# Editing an antibody Fv against a SnoaL-like protein

The target is a SnoaL-like domain-containing protein.

Target sequence (bare residue names refer to it): MSAIDVALRFVDRINARDVDGMVALMSERHRFVDSGGEEHVGRERMRQGWEQYFRMVPDYRVEVDESFAAGSIVVLLGTARGTYSRDGTLRPEDAWSTPAAWRAAISGGCVEEWRVYADNEPIRQRMADGPP

Starting Fv (heavy chain H: and light chain L:, each numbered sequentially): VH: EVQLQQSGAELVRPGALVKLSCKASGFKQKYLTIHWVKQRPEQGLEWIGRIDSKSGTTIYDPKFQGKASITADTSSNTAYLQLSSLTSEDTAVYYCARLVDFMLLPRLPYWGQGTSVTVSS VL: DIQMTQSPASLSVSVGETVTITCRASENINFFVAWYQQKQGKSPQLLVYAASNLGDGVPSRFSGSGSGTQYSLKINSLQSEDFGNYYCQHQGYNSPWTFGGGTKLEIK

Here is the predicted structure of the unmutated complex.
């Protein structure tokens, strides 16, 4: 099972909104690095975060256009998209899309690190309580 | 061991200027977002503003525009709150807090110990 | 700016009771609210963020709930160490992070 296969399986679990399946692919000390460079560690922190994220963006999708590997490091290029939901309904005006890249560090068949390179400003504008 | 260490208590005269510091240590990130909060004696919490240390971008509550100036020095991992034209209304404890923004869910889990500022004639 | 109206202003209760503190926002804040506990002479401590998520190390007797403009912090089976002040805070993007007026919780 190649490092690319593990990274793409993790993407498949994201696109299924399958938090249990995602946590099963994480190492014990799994590290998530957000687009601002903030590190977040641990399977249970990831479970809590991804569950809330999918409530906010129930149709979140990672679209991979290209993938590259160097040993245990995988880089995925593509697009992140979704619709911000306040109450479970999806309205077209709350849809967002952004070019994105992900760097995955694979160890022992698990995702040890998932690092996101994307601009979150489009979704944060949908989340704003009032005018900027 | 992550920590926000604030500068010591200040006793200052009306009309003066004071600059408070908040030094971050033990965080792995090079850049931090730091919030400042005021608490007058026996009163509630008031949000002053925040700074993103990478961009230098600041946001203030309008009531502190012209009173407060927030800056940061990334080389020393220190944020600063400058208060100008001090009056008795500025007598308070001032806290710094560090933003953590996970999966678009912001929170302030880290707080400094507070700096007491007393404005007296 | 968004105003946070917190109630009650004070509450006197016995150990073991269940307490609910509420915050009403002046407009829809989409669950971006935090709750803090502050002991006298100490810094605020995060209890809840995003309306219902417990902060690290916060006992499970604390819980948050709400949506739209109405939010609550609940303390089940109050303990003696729970007395102090409680604050809600709106945490919106590109807006001031306004605090509620606070609730003083006294042990009867």

All structures and outcomes here were computed, and none was confirmed by experiment.

## Candidate 1

The edit was P to L at position H:106, in CDR-H3. The candidate outperformed the starting design in silico and became the incumbent. Neither residue held a steady target contact, so the benefit was probably indirect: removing proline's backbone constraint may have let the loop settle differently. Elsewhere, L:N30 gained a hydrogen bond to Y84 and L:F31 met Q52, while H:D101 lost its salt bridge with R124.

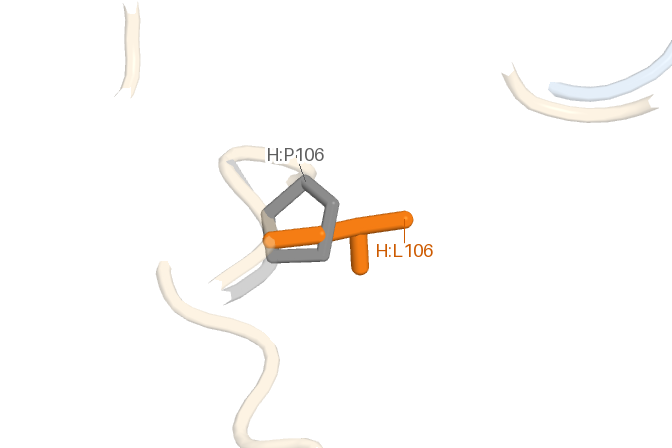
P to L at position H:106, with no target residue near enough to draw; close-ups show old side chains in gray, new ones in orange and target residues in blue. In every panel, a dashed line is a polar contact in that particular model; the discussion ignores those that don't recur across predictions.

## Candidate 2

Two CDR-H3 edits came together, M to L at position H:103 and L to R at position H:104. The pair was predicted to bind more tightly and was carried forward. H:L103 filled methionine's place among F32, G49, W50 and Y53. H:R104 gave up Y53, stayed against N120, I123 and M127, and added a hydrogen bond to N120. Arginine's long stem and polar tip plausibly suited this mixed surface, though neither edit was tested alone.

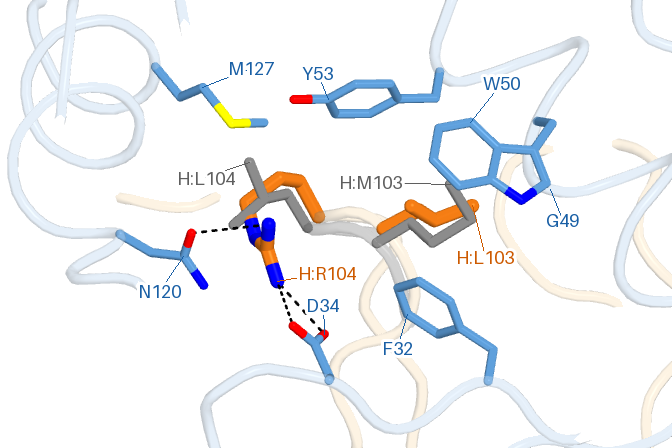
M to L at position H:103 and L to R at position H:104, with F32, D34, W50, Y53, N120 and M127.

## Candidate 3

This candidate combined D to E at position H:101 with N to I at position L:53. It outperformed the incumbent in silico and replaced it. H:E101 kept the backbone hydrogen bond to H40 and restored the salt bridge with R124, presumably through its longer reach. In CDR-L2, L:I53 rested against Q48, which asparagine had only grazed. H:L103 also gained a backbone hydrogen bond to D34. Either edit could have carried the gain.

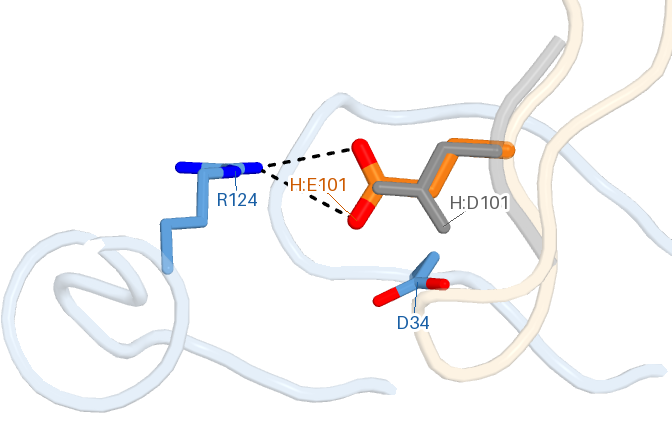
D to E at position H:101, with D34 and R124.

## Candidate 4

The edits were K to F at position H:28 and L to T at position H:103. Predicted binding was far weaker, and both were discarded. In CDR-H1, phenylalanine forfeited lysine's salt bridge with E39 and found no steady replacement. The smaller, more polar H:T103 retained F32 and Y53 but lost G49, W50 and the backbone bond to D34. Neighboring H:R104 also lost the salt bridge it had by then formed with D34.

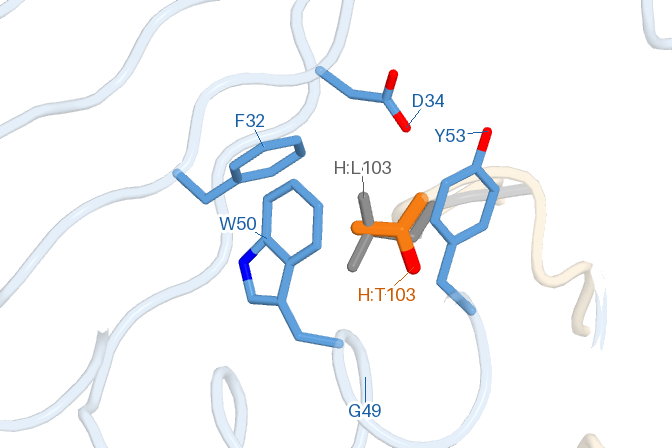
L to T at position H:103, with F32, D34, G49, W50 and Y53.

## Candidate 5

Three edits were made: F to L at position H:102, S to T at position L:95 and W to H at position L:97. The candidate was level with the incumbent in silico and was not adopted. H:L102 held F32, H40 and M46 but no longer reached R45 or G49, suggesting that a smaller hydrophobic residue could cover enough of this site. In CDR-L3, L:T95 lost serine's contact with P132, and position L:97 had no steady partner either way.

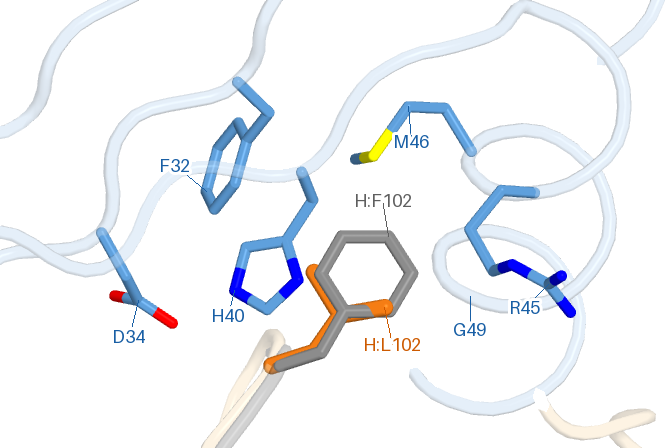
F to L at position H:102, with F32, H40, R45, M46 and G49.

## Candidate 6

The candidate paired L to N at position H:103 with R to M at position H:104. It underperformed in silico, so the incumbent stayed. Like threonine, H:N103 lost G49, W50 and the backbone bond to D34, hinting that short polar residues fill this aromatic pocket poorly. H:M104 lay against Y53, N120, I123, R124 and M127, but could not reproduce arginine's salt bridge with D34 or its hydrogen bond to N120.

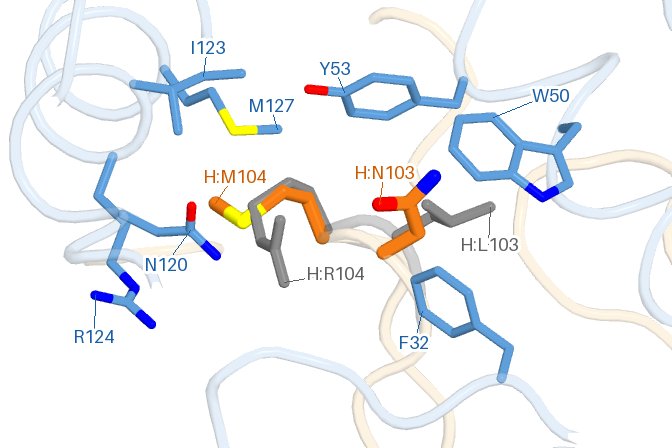
L to N at position H:103 and R to M at position H:104, with F32, W50, Y53, N120, I123 and M127.

## Candidate 7

Here the edits were R to Y at position H:104, N to G at position L:30 and N to Y at position L:94. The candidate was predicted to bind more weakly and was dropped. H:Y104 preserved the hydrogen bond to N120 but, being uncharged, lost the D34 salt bridge. In CDR-L1, glycine surrendered asparagine's hydrogen bonds to Y84 and the S85 backbone, along with its R86 contact. L:Y94 exchanged A128 for G130 and P131. The lost polar bonds were a likely cost.

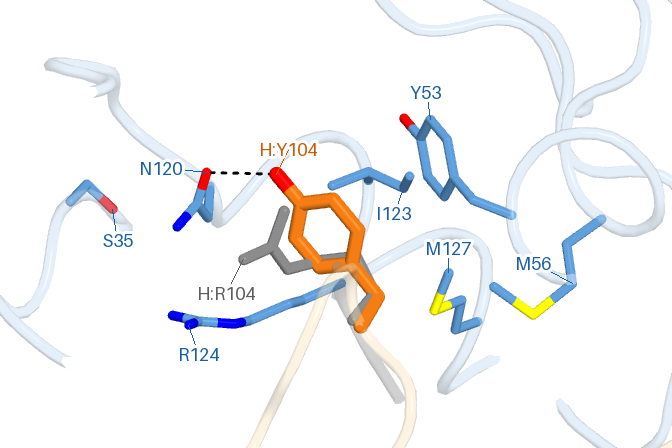
R to Y at position H:104, with Y53, N120, I123, R124 and M127.

## Candidate 8

Q to M at position H:29 accompanied N to H at position L:30. Together they underperformed the incumbent in silico and were rejected. H:M29 lost glutamine's hydrogen bond to E38 and made no steady contact. L:H30 traded the bonds to Y84 and S85 for one to the R86 backbone, and also leaned against P131 and P132. Meanwhile, L:N28 lost its own bond to R86. The new contacts apparently did not repay these losses.

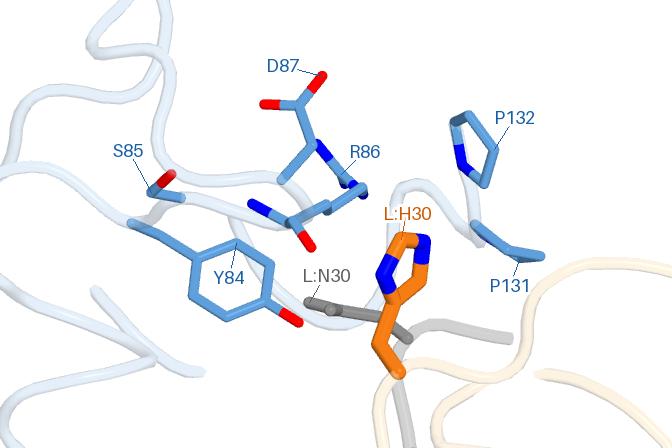
N to H at position L:30, with Y84, S85, R86, P131 and P132.

## Candidate 9

The edits were S to T at position H:55, in CDR-H2, and G to P at position L:92, in CDR-L3. Predicted binding was essentially unchanged, and neither was kept. Neither position engaged the target steadily before or after, and only a contact between L:I2 and P132 disappeared.

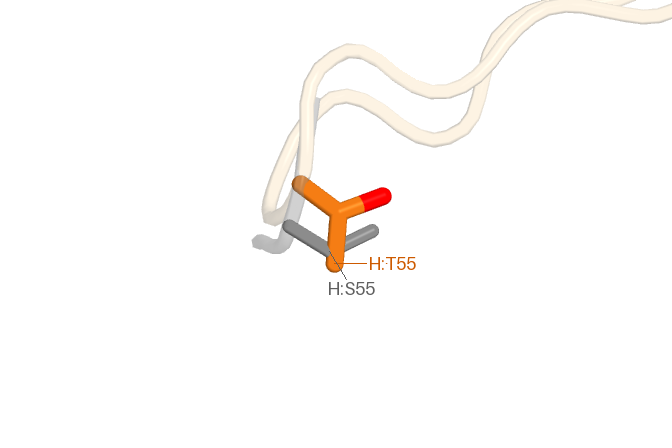
S to T at position H:55, with no target residue near enough to draw.

## Candidate 10

This candidate carried Q to H at position H:29 and I to V at position L:29. It matched the incumbent in silico without displacing it. H:H29 left E38, hydrogen-bonding instead to the G36 backbone and lying against G36 and G37, so one polar contact may have substituted for another. The shorter L:V29 lost isoleucine's contact with P132.

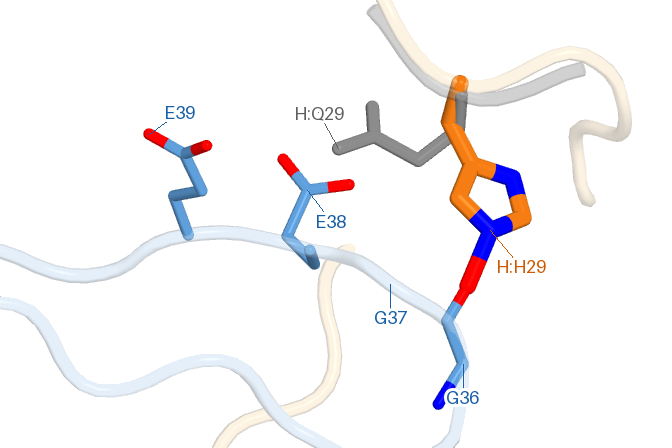
Q to H at position H:29, with G36, G37, E38 and E39.

## Candidate 11

The single edit was I to L at position L:29. It made little difference to predicted binding and was set aside. Leucine, like valine, lost P132, while L:Y93 picked up A128. The P132 contact therefore seemed dispensable.

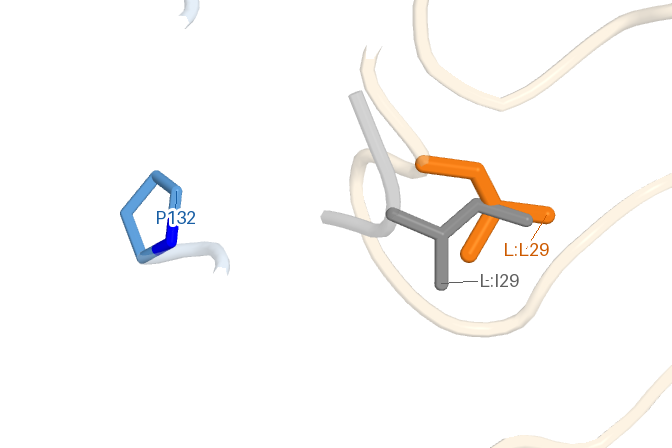
I to L at position L:29, with P132.

## Candidate 12

L to I at position H:105 was tested alone. The result was a tie in silico, and leucine stayed. Isoleucine kept Q52 but swapped M56 for G49, while L:H90 and L:S95 gained hydrogen bonds to D129. This stretch of target helix appeared to accept either hydrophobic shape.

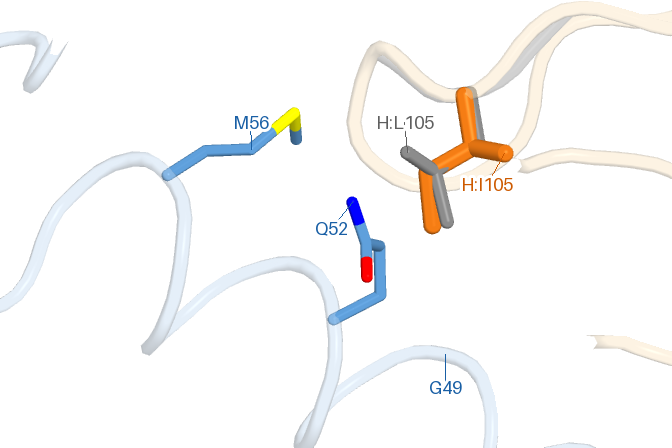
L to I at position H:105, with G49, Q52 and M56.

## Candidate 13

The edits were L to F at position H:105, R to Y at position H:107 and F to Y at position L:31. The candidate was predicted to bind more tightly and became the incumbent. H:F105 added Y53 to leucine's contacts with Q52 and M56. H:R107 had sat near the likewise positive R45, whereas H:Y107 removed that pairing and rested against H40. L:Y31 kept Q52 and exchanged M56 for R55, and framework residue L:Y49 gained a hydrogen bond to R45. Fuller packing and reduced repulsion were both plausible causes, but no edit was isolated.

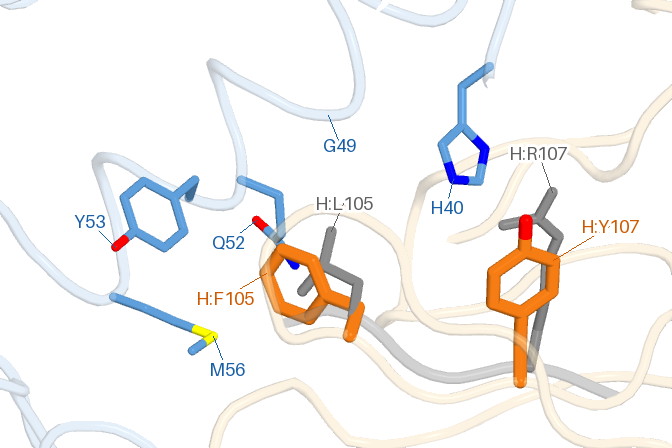
L to F at position H:105 and R to Y at position H:107, with H40, Q52, Y53 and M56.

## Candidate 14

F to M at position L:32 was joined by N to L at position L:94. In silico, the candidate performed about as well as the incumbent, which was retained. Phenylalanine had nestled against M56 and M127, whereas methionine only brushed these and Y84. L:L94 contacted A128 just as asparagine had. The contacts did not explain why looser packing cost so little.

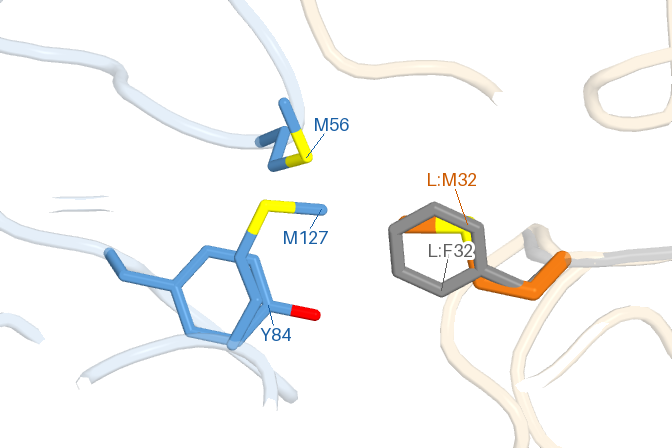
F to M at position L:32, with M56, Y84 and M127.

## Candidate 15

The candidate combined E to R at position H:101, F to W at position H:102 and Y to K at position L:93. It underperformed by a wide margin in silico and was discarded. Reversing the charge at H:101 removed the R124 salt bridge and the backbone bond to H40. H:W102 retained all of phenylalanine's partners, but L:K93 lost tyrosine's contacts with R124, M127 and A128. H:R104 also lost its D34 salt bridge. Adding positive charge where residues had faced R124 was a likely culprit, though tryptophan's bulk could not be ruled out.

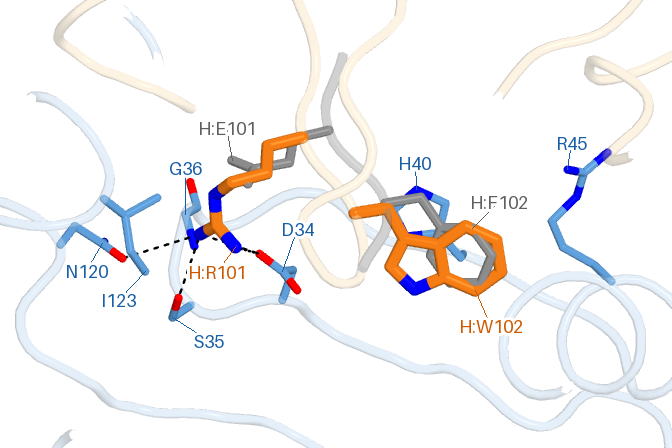
E to R at position H:101 and F to W at position H:102, with D34, H40, R45, N120 and I123.

## Candidate 16

The edits were N to D at position L:30 and D to N at position L:56. Predicted binding hardly moved, and the incumbent stood. L:D30 kept the hydrogen bond to Y84, lost the one to S85 and formed a salt bridge with R86. In CDR-L2, L:N56 still touched R45 but gave up aspartate's salt bridge. The gain and loss may have cancelled.

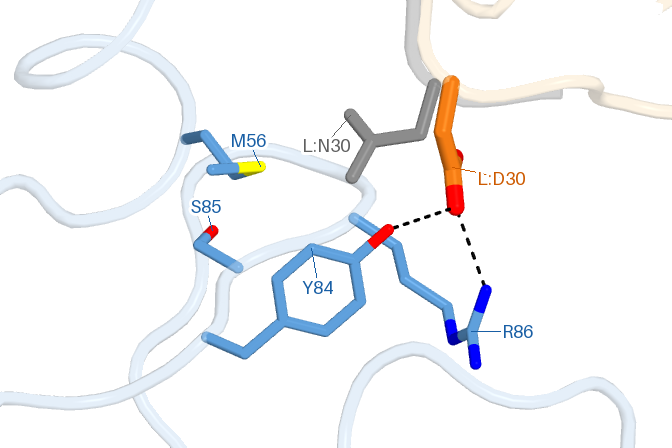
N to D at position L:30, with Y84, S85 and R86.

## The resulting design

Candidate 13 was the best overall, accumulating the edits of candidates 1, 2, 3 and 13. It far outperformed the starting design in silico, with a confidently predicted interface.

Final sequence: VH: EVQLQQSGAELVRPGALVKLSCKASGFKQKYLTIHWVKQRPEQGLEWIGRIDSKSGTTIYDPKFQGKASITADTSSNTAYLQLSSLTSEDTAVYYCARLVEFLRFLYLPYWGQGTSVTVSS VL: DIQMTQSPASLSVSVGETVTITCRASENINYFVAWYQQKQGKSPQLLVYAASILGDGVPSRFSGSGSGTQYSLKINSLQSEDFGNYYCQHQGYNSPWTFGGGTKLEIK

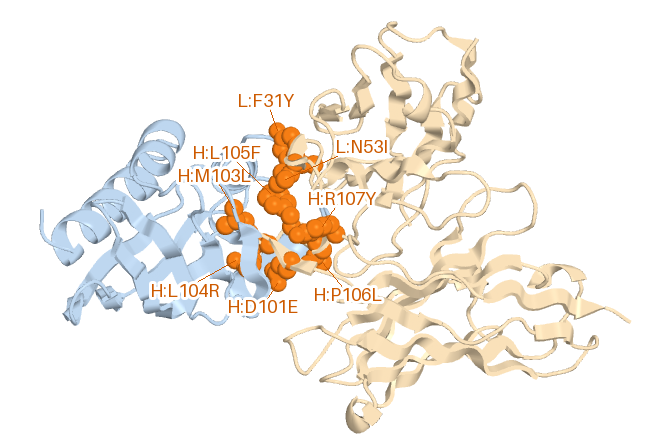
The whole final complex, with the target in pale blue, the binder in pale orange and side chains that differ from the start as orange spheres.

## What the predictions favored

Most edits came in groups, so these preferences are inferences. CDR-H3 carried the core of the interface. The predictions favored a hydrophobic residue at H:102 against F32, H40 and M46, and leucine at H:103 among F32, W50 and Y53. Around these, they favored glutamate at H:101 for R124, arginine at H:104 for D34 and the surface beside N120, a hydrophobic residue at H:105, and leucine over proline at H:106. The best design had neutral tyrosine at H:107, where arginine had faced R45.

At the rim, they favored lysine at H:28 for E39, a hydrogen-bonding residue at H:29, asparagine or aspartate at L:30 for Y84, and tyrosine at L:93 against R124 and M127. Chasing contacts with P132 offered no evident benefit.

The changes to avoid were those seen in candidates predicted to bind more weakly: short polar residues at H:103, positive charge at H:101 or L:93, loss of the charge at H:28 or H:104, and loss of the bond between L:30 and Y84.